Engineer: A tryptophan stands out in a loop of this site on nicotinate-nucleotide adenylyltransferase from Thiofilum. The binder is a 71-residue helical minibinder.

Target sequence: MIGLLGGTFDPIHFGHLRIALEVADALDLEQVRFIPNRVPPHRRQPLASGAERLMMIQAAIQGESRFVADDRELRQDKTSYTVHTLQALHQEFPHQSWAFIIGVDAFLPLQSWFEWQNLFKLTHFIVVGRPGYALTNPSETAWFQPYLVDSVADLTRHSVGKVLPIGIQGLDISATQLRNMIAREQNPRYLTPDSVCAMIKAQQLYKNKV

Starting binder: MSAALSAADEALLEHLERRFGMSPEERERFRELYRRAREREGEEARHFLGDKAGAFEDAEEIIELLERALR

Co-folded model of the target and the binder:
């Protein structure tokens, strides 16, 4: 089973890396693939390019053999729908079981995603939240009850199509906070790997001269 | 003028406004942009926003996404 972690990664930080590592350990994942989204150019904020975000991911994951950077969405000429990314992965790896790693707040509106029912034919969902969080609002949770499992053992009896909520400690770090700190000439050390800090400095990323 | 926003549209917008803690000004701007995108692209606007909002970390990123889509 291979985990998938999507995001902008602008920049990648220890919040991303800790989620990937804790899920990989909890599910005994063979690999976690970091899949940077293709993001249109931004006029109001400094953004790292797709190539710069990919290089920062590669630097950040160096030394962890289970982590791989996957640039498939960056190679597209348009922003990808998740179902198409998963179909491309299935074509490349036709016998692989996938575990899509997603935060609870991003998962709850999944029914709004393009072809959301077809996602369950292509992947499991690993819904991460803080330890002890509960999905108690029936109006938000009833739609995924048929997919729900309560253990890794139950998840692994199926190749795809299940939802496993897990509590992880993680780290409360956001890329927006990091970008704002860097724009204010504050030091991002210990929020992201030193290799990423070095790249941000060398490429003068996220500087705000207003 | 486009049709009124559907219940599915309203559910997504309310969720994102709550998730990102949008100010009244941000909510007004966000809804204005979404109605224009919905009018131009139909329900593809909702599917695109729903799919992409999972990757974003604040209200400014969502608003910028919609502004660019409308150019």
């Amino acid at each position: 089973m291979i985990g998938l972690l999507g995001g902008t990664f602008d920049p990648i930080h220890f919040g991303h890396l800790r989620i990937a590592l804790e899920v990989a350990d909890a599910l005994d994942l063979e690999q976690v693939r970091f899949i940077p989204n293709r993001v249109p150019p931004h006029r109001r904020q400094p953004l790292a390019s797709g190539a710069e975000r990919l290089m920062m991911i590669q630097a950040a994951i160096q030394g962890e053999s289970r982590f791989v950077a996957d640039d498939r969405e960056l190679r597209q000429d348009k922003t990808s729908y998740t179902v198409h990314t998963l179909q491309a992965l299935h074509q490349e790896f036709p016998h692989q079981s996938w575990a899509f790693i997603i935060g609870v707040d991003a998962f709850l509106p999944l029914q709004s995603w393009f072809e959301w029912q077809n996602l369950f034919k292509l992947t499991h969902f690993i819904v991460v939240g803080r330890p002890g969080y509960a999905l108690t609002n029936p109006s938000e949770t009833a739609w995924f009850q048929p997919y729900l499992v309560d253990s890794v053992a139950d998840l692994t009896r199926h190749s795809v199509g299940k939802v496993l909520p897990i509590g992880i400690q993680g780290l409360d770090i956001s890329a927006t906070q990091l970008r704002n700190m860097i724009a204010r000439e504050q030091n991002p050390r210990y929020l992201t790997p030193d290799s990423v800090c070095a790249m941000i400095k060398a490429q003068q990323l996220y500087k705000n001269k207003v | 003028m486009s049709a009124a926003l559907s219940a599915a549209d309203e559910a997504l917008l309310e969720h994102l406004e709550r998730r990102f803690g949008m100010s009244p000004e941000e909510r007004e701007r966000f809804r204005e942009l979404y109605r224009r995108a919905r009018e131009r692209e139909g329900e593809e606007a909702r599917h695109f926003l729903g799919d992409k909002a999972g990757a974003f970390e604040d209200a400014e990123e969502i608003i910028e996404l919609l502004e660019r889509a409308l150019r």

How does the binder meet that tryptophan?

Analyst: The target's W113 touches the binder's H47, G50 and D51, all on helix 3. Every structure and outcome here comes from computation, with no experimental measurement behind it.

Engineer: Say I claim that G54F with R71E would impair recognition of the target. True?

Analyst: Not true; predicted recognition improves greatly, and this variant becomes the running best. The binder's G54, on helix 3, only grazes the target's A106, whereas F54 nestles against the target's G6, F100, I102 and W113, plausibly filling a hydrophobic pocket. At the binder's tail, E71 removes a positive charge near the target's R43 and hydrogen-bonds to its H42. Either edit could contribute.

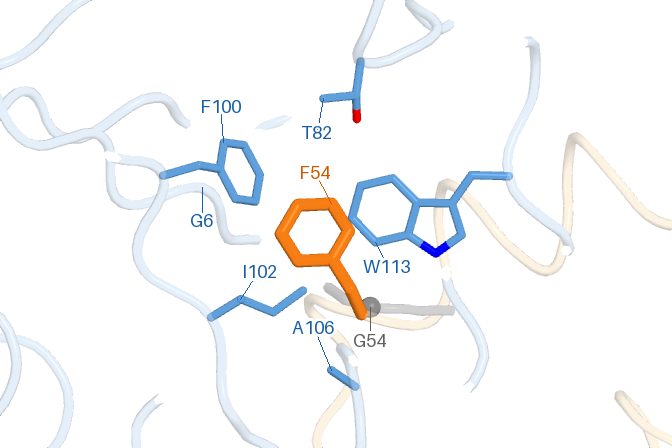
G54F, with the old side chain gray, the new one orange and the target's residues blue, including G6, F100, I102 and W113. Throughout, dashed lines are the polar contacts of just the one model drawn; the text follows the consensus of the predictions, so the two can differ.

Engineer: Tell me plainly whether R18I with D51E helps or harms binding.

Analyst: It harms predicted binding badly. On helix 1, I18 gives up a faint contact with the target's E140. The binder's D51 hydrogen-bonds to both the backbone and side chain of the target's T82; the longer E51 keeps the backbone bond and reaches the backbone of the target's F114. The binder's F54 also leaves the target's F100, so the extra length may shift helix 3.

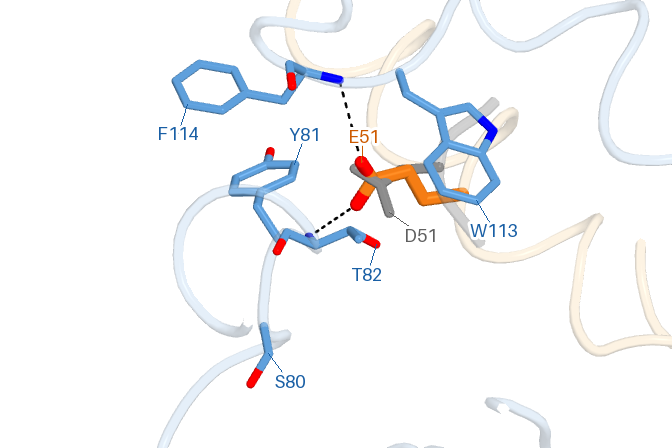
D51E beside the target's Y81, T82, W113 and F114.

Engineer: How do E57R and R68E compare with the running best?

Analyst: Together they probably underperform it by a wide margin. The binder's loop residue E57 hydrogen-bonds to the target's H13, H16 and A175 backbone, while R57 retains only H16. Arginine cannot accept a backbone amide's hydrogen bond as glutamate can, which may matter. On helix 4, R68 rests against the target's H42 and L47, but E68 merely skims its P40 and P41.

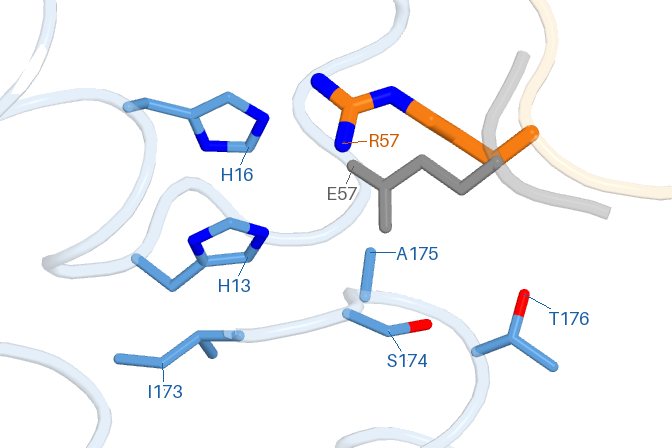
E57R near the target's H13, H16, S174 and A175.

Engineer: Suppose H47R and K52R were present. Would the binder be poorer?

Analyst: Yes, the prediction is a poorer binder. On helix 3, R47 stays against the target's F114 but loses histidine's hydrogen bond to the target's S112 backbone. R52 keeps lysine's contacts with the target's T79 and S80, adding a salt bridge to its E73 and a hydrogen bond to its T82. The lost S112 bond may outweigh those gains.

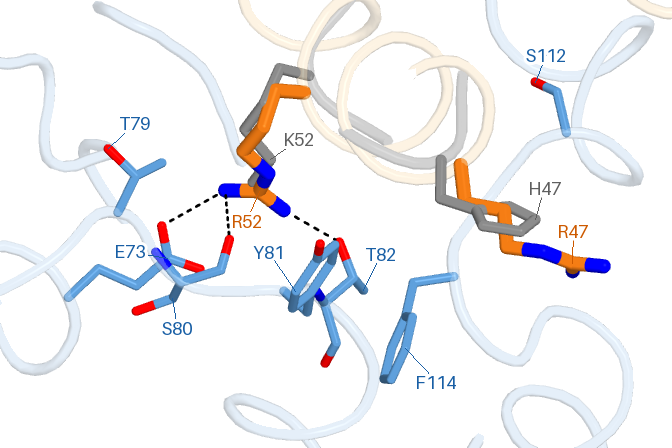
K52R and H47R with the target's E73, T79, S80, T82, S112 and F114.

Engineer: How would D51S with D58E change engagement with the target?

Analyst: It sharply weakens predicted engagement. The binder's D51 normally holds the target's T82, and its loop residue D58 hydrogen-bonds to the target's T176. One edit shortens a side chain and the other lengthens one, perhaps disturbing both anchors, but the modelled complex is too uncertain to give new contacts.

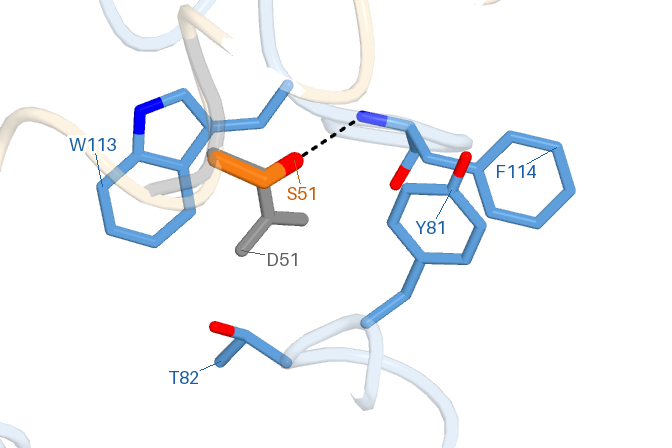
D51S with the target's Y81, T82, W113 and F114.

Engineer: E44F with D58Y would impair recognition. True?

Analyst: True, predicted recognition is severely impaired. The binder's F44, on helix 3, leans on the target's Y81, which glutamate only brushes. Y58 lies against the target's S174 and loses aspartate's hydrogen bond to its T176. The binder's F54 also slips off the target's F100, suggesting that the bulkier rings change how the binder sits.

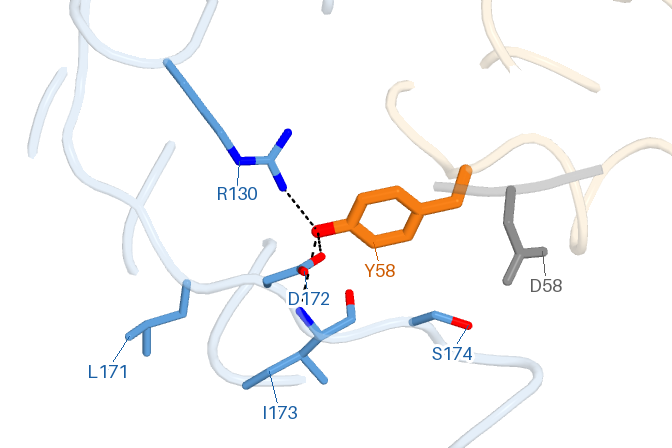
D58Y, with the old binder laid onto the new pose, near the target's D172, I173 and S174.

Engineer: Does D51S with E61W help or harm?

Analyst: It does substantial harm to predicted binding. On helix 4, the binder's E61 has only faint contacts, while W61 reaches the target's V39, H42 and L47. S51 still touches the target's Y81 and W113 and bonds to its F114 backbone, but lets go of its T82. The new hydrophobic contacts may not repay that loss.

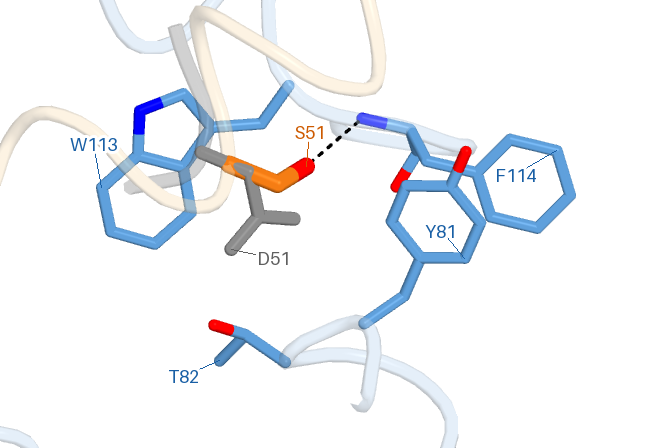
D51S near the target's Y81, T82, W113 and F114.

Engineer: Evaluate F56V with R68N against the running best.

Analyst: It probably outperforms it, so both edits carry forward. In the binder's loop, V56 drops phenylalanine's marginal contact with the target's T8. N68 sits against the target's P40 in place of its H42 and L47. Salt bridges form from the binder's E61 to the target's R179 and from its E71 to the target's R43. Smaller side chains may let helix 4 settle better, though those bridges also appear in poorer variants.

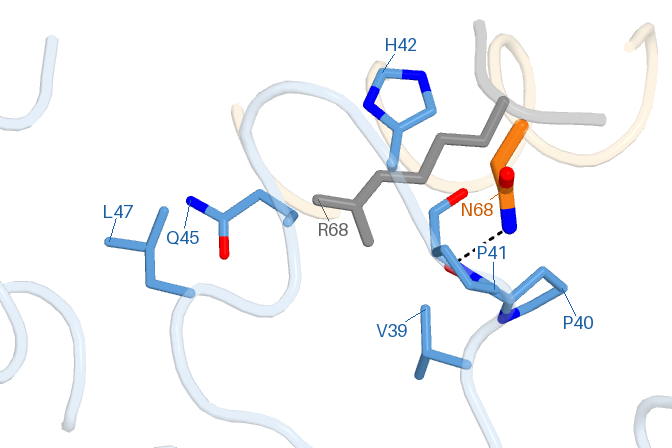
R68N beside the target's P40, P41, H42 and L47.

Engineer: With E41F and I62V, would it become a poorer binder?

Analyst: No, it is predicted to be a better one, and this becomes the running best. Neither position 41 on helix 2 nor position 62 on helix 4 touches the target consistently, before or after. The binder's R19 gains a salt bridge to the target's D105. The effect may act through the binder's own fold; direct contacts don't explain it.

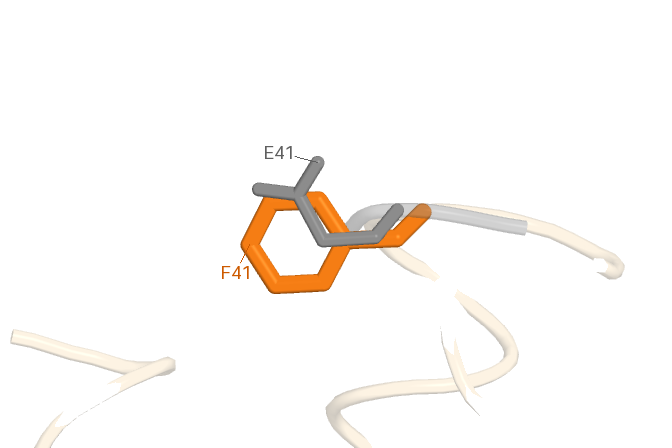
E41F, with no target residue close enough to be drawn.

Engineer: What would A55H with E64N do to engagement?

Analyst: They weaken it in the prediction. The binder's A55, on helix 3, touches the target's G7; H55 adds a bond to that backbone and contacts with the target's G6 and N37. On helix 4, N64 trades glutamate's hydrogen bond with the target's H42 for bonds to its P41 and R43 backbone. The added contacts don't explain the decline, though histidine may be a tight fit.

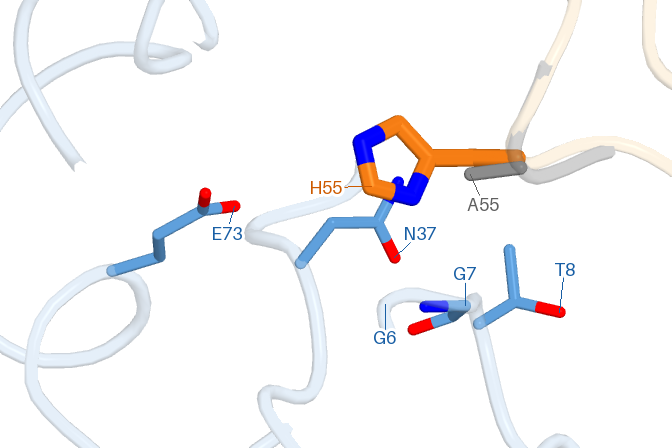
A55H next to the target's G6, G7 and N37.

Engineer: H15K with E57T would impair recognition. Is that so?

Analyst: It is; predicted recognition suffers heavily, and no reliable placement emerges. The binder's H15, on helix 1, normally bonds to the target's D105 backbone and lies against its L108 and P109. The binder's E57 links the target's H16 and A175. Lysine lacks the flat ring and threonine lacks the reach and charge, so either could be responsible.

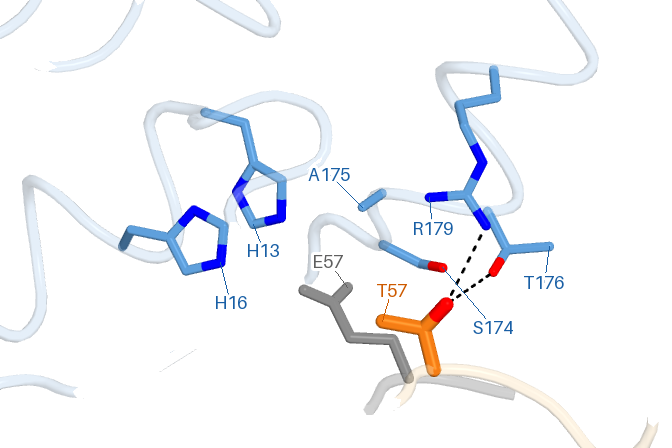
E57T with the target's H13, H16, S174 and A175.

Engineer: Plainly, does D51E with N68Y help or harm?

Analyst: It harms predicted binding considerably. This time E51 keeps all of aspartate's contacts, including the bonds to the target's T82, and adds one to its F114 backbone. Y68 covers the target's P41 as well as P40. The contacts offer no explanation, although both variants with E51 fare far worse, hinting that length matters there.

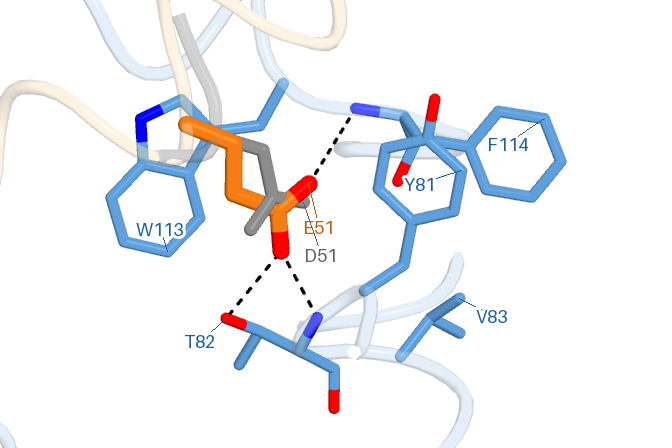
D51E among the target's Y81, T82, W113 and F114.

Engineer: How does F54M with E61L measure up to the running best?

Analyst: It probably falls far short. M54 keeps the target's W113 but loses its G6 and F100, so a flexible chain seems to fill the pocket less well than a ring. L61 touches the target's H42 and forfeits the salt bridge to its R179, another possible cost.

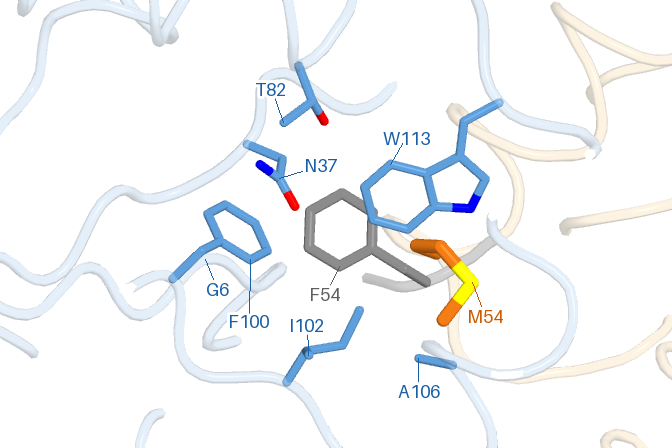
F54M with the target's G6, F100, I102 and W113.

Engineer: Suppose we had R19I and E67D. A poorer binder?

Analyst: Yes, a poorer one by prediction. On helix 1, the binder's R19 touches the target's A106 and forms a salt bridge with its D105; I19 still touches D105 but has no charge to offer. On helix 4, D67 loses only a faint contact with the target's R43, so position 19 is the likelier cause.

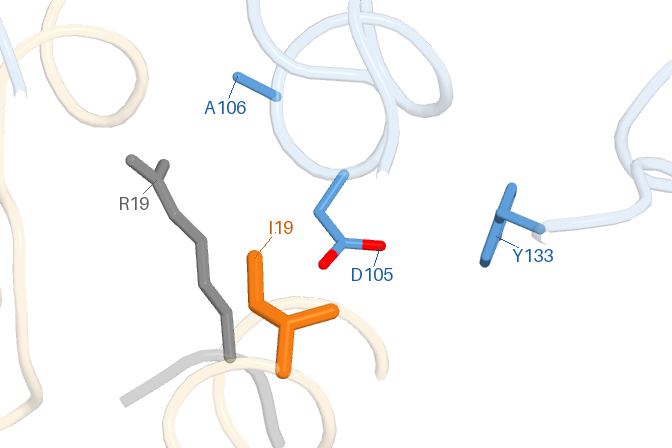
R19I near the target's D105, A106 and Y133.

Engineer: How would R19K with E60D alter engagement?

Analyst: Predicted engagement weakens. K19 preserves the salt bridge to the target's D105 but, like isoleucine, misses its A106. D60, on helix 4, keeps glutamate's bridge to the target's R44. With both charges conserved, arginine's reach and shape may count, though the shorter acid could also matter.

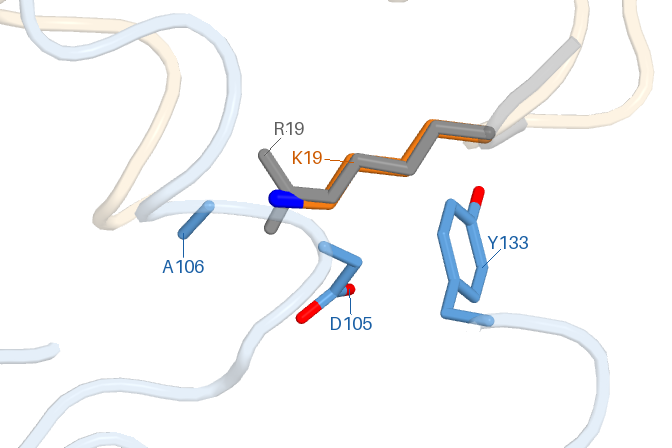
R19K near the target's D105, A106 and Y133.

Engineer: F54Y with E60R would impair recognition. True?

Analyst: Not true; predicted recognition stays about steady, and the running best is retained. Y54 contacts the target's G6, F100 and W113 as phenylalanine does, plus its I102. R60 gives up the salt bridge to the target's R44. The pocket seems to accept either ring and the bridge may be dispensable, unless a gain offsets a loss.

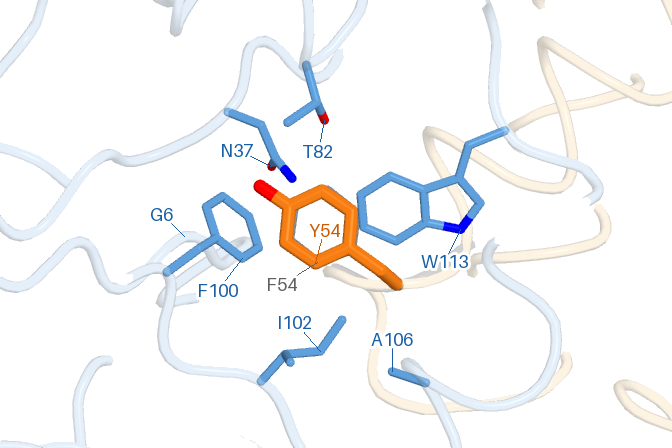
F54Y among the target's G6, F100, I102 and W113.

Engineer: Do K52P and N68E help or harm?

Analyst: They greatly harm predicted binding. P52 touches the target's W113 but loses lysine's hold on its T79 and S80. The binder's F54 leaves its pocket for the target's T79 and Y81, consistent with proline distorting helix 3. E68, meanwhile, makes only glancing contact with the target's P40 and P41.

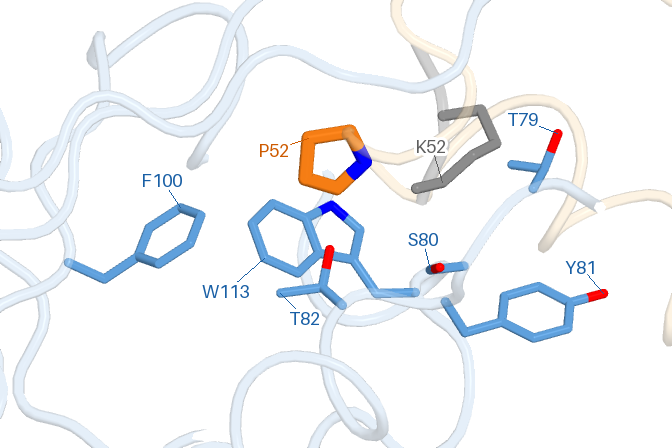
K52P with the target's T79, S80, Y81 and W113.

Engineer: Evaluate F48W with D51F against the running best.

Analyst: It probably underperforms it severely, and the model cannot place this binder with confidence. The binder's F48, on helix 3, normally rests on the target's Y81. Tryptophan adds bulk there, while F51 has no side-chain group to hydrogen-bond with the target's T82. Crowding and lost bonds are both plausible.

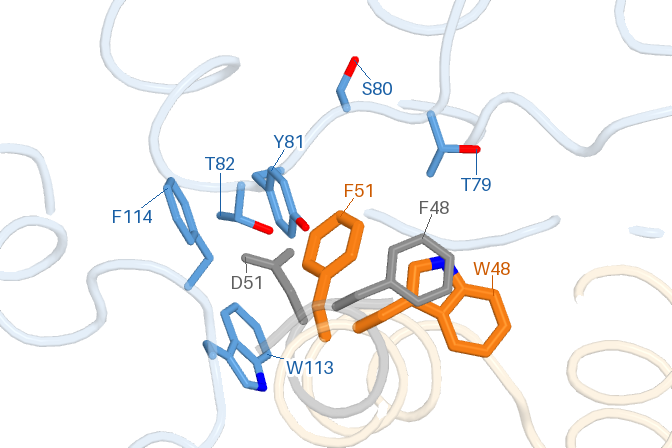
D51F and F48W with the target's Y81, T82, W113 and F114.

Engineer: Which design is best overall?

Analyst: The one carrying E41F, G54F, F56V, I62V, R68N and R71E. It is predicted to bind far better than the start, with a confidently modelled interface.

Final binder: MSAALSAADEALLEHLERRFGMSPEERERFRELYRRARERFGEEARHFLGDKAFAVEDAEEVIELLENALE

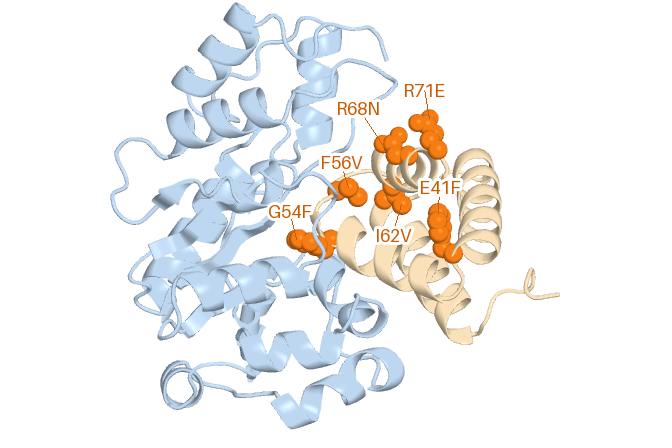
The final complex, with the target pale blue, the binder pale orange and side chains that differ from the start as orange spheres.

Engineer: So what does this target want from a binder?

Analyst: Edits come in pairs, so individual preferences are inferences. The predictions favor an intact helix 3 with phenylalanine, or probably tyrosine, at binder position 54, filling the pocket by the target's G6, F100 and W113. They favor aspartate at 51 for the target's T82, supported by the binder's H47, F48, K52 and small A55.

Around that core, they favor the binder's E57 and D58 facing the target's H16, A175 and T176, and its H15 and R19 beside the target's D105. Toward the tail, they favor compact, neutral N68 and acids at 61 and 71 facing the target's R179 and R43.

They disfavor proline at 52, methionine at 54, glutamate at 68, and replacing the acids at 51, 57 or 58, where even lengthening aspartate to glutamate accompanies large predicted losses.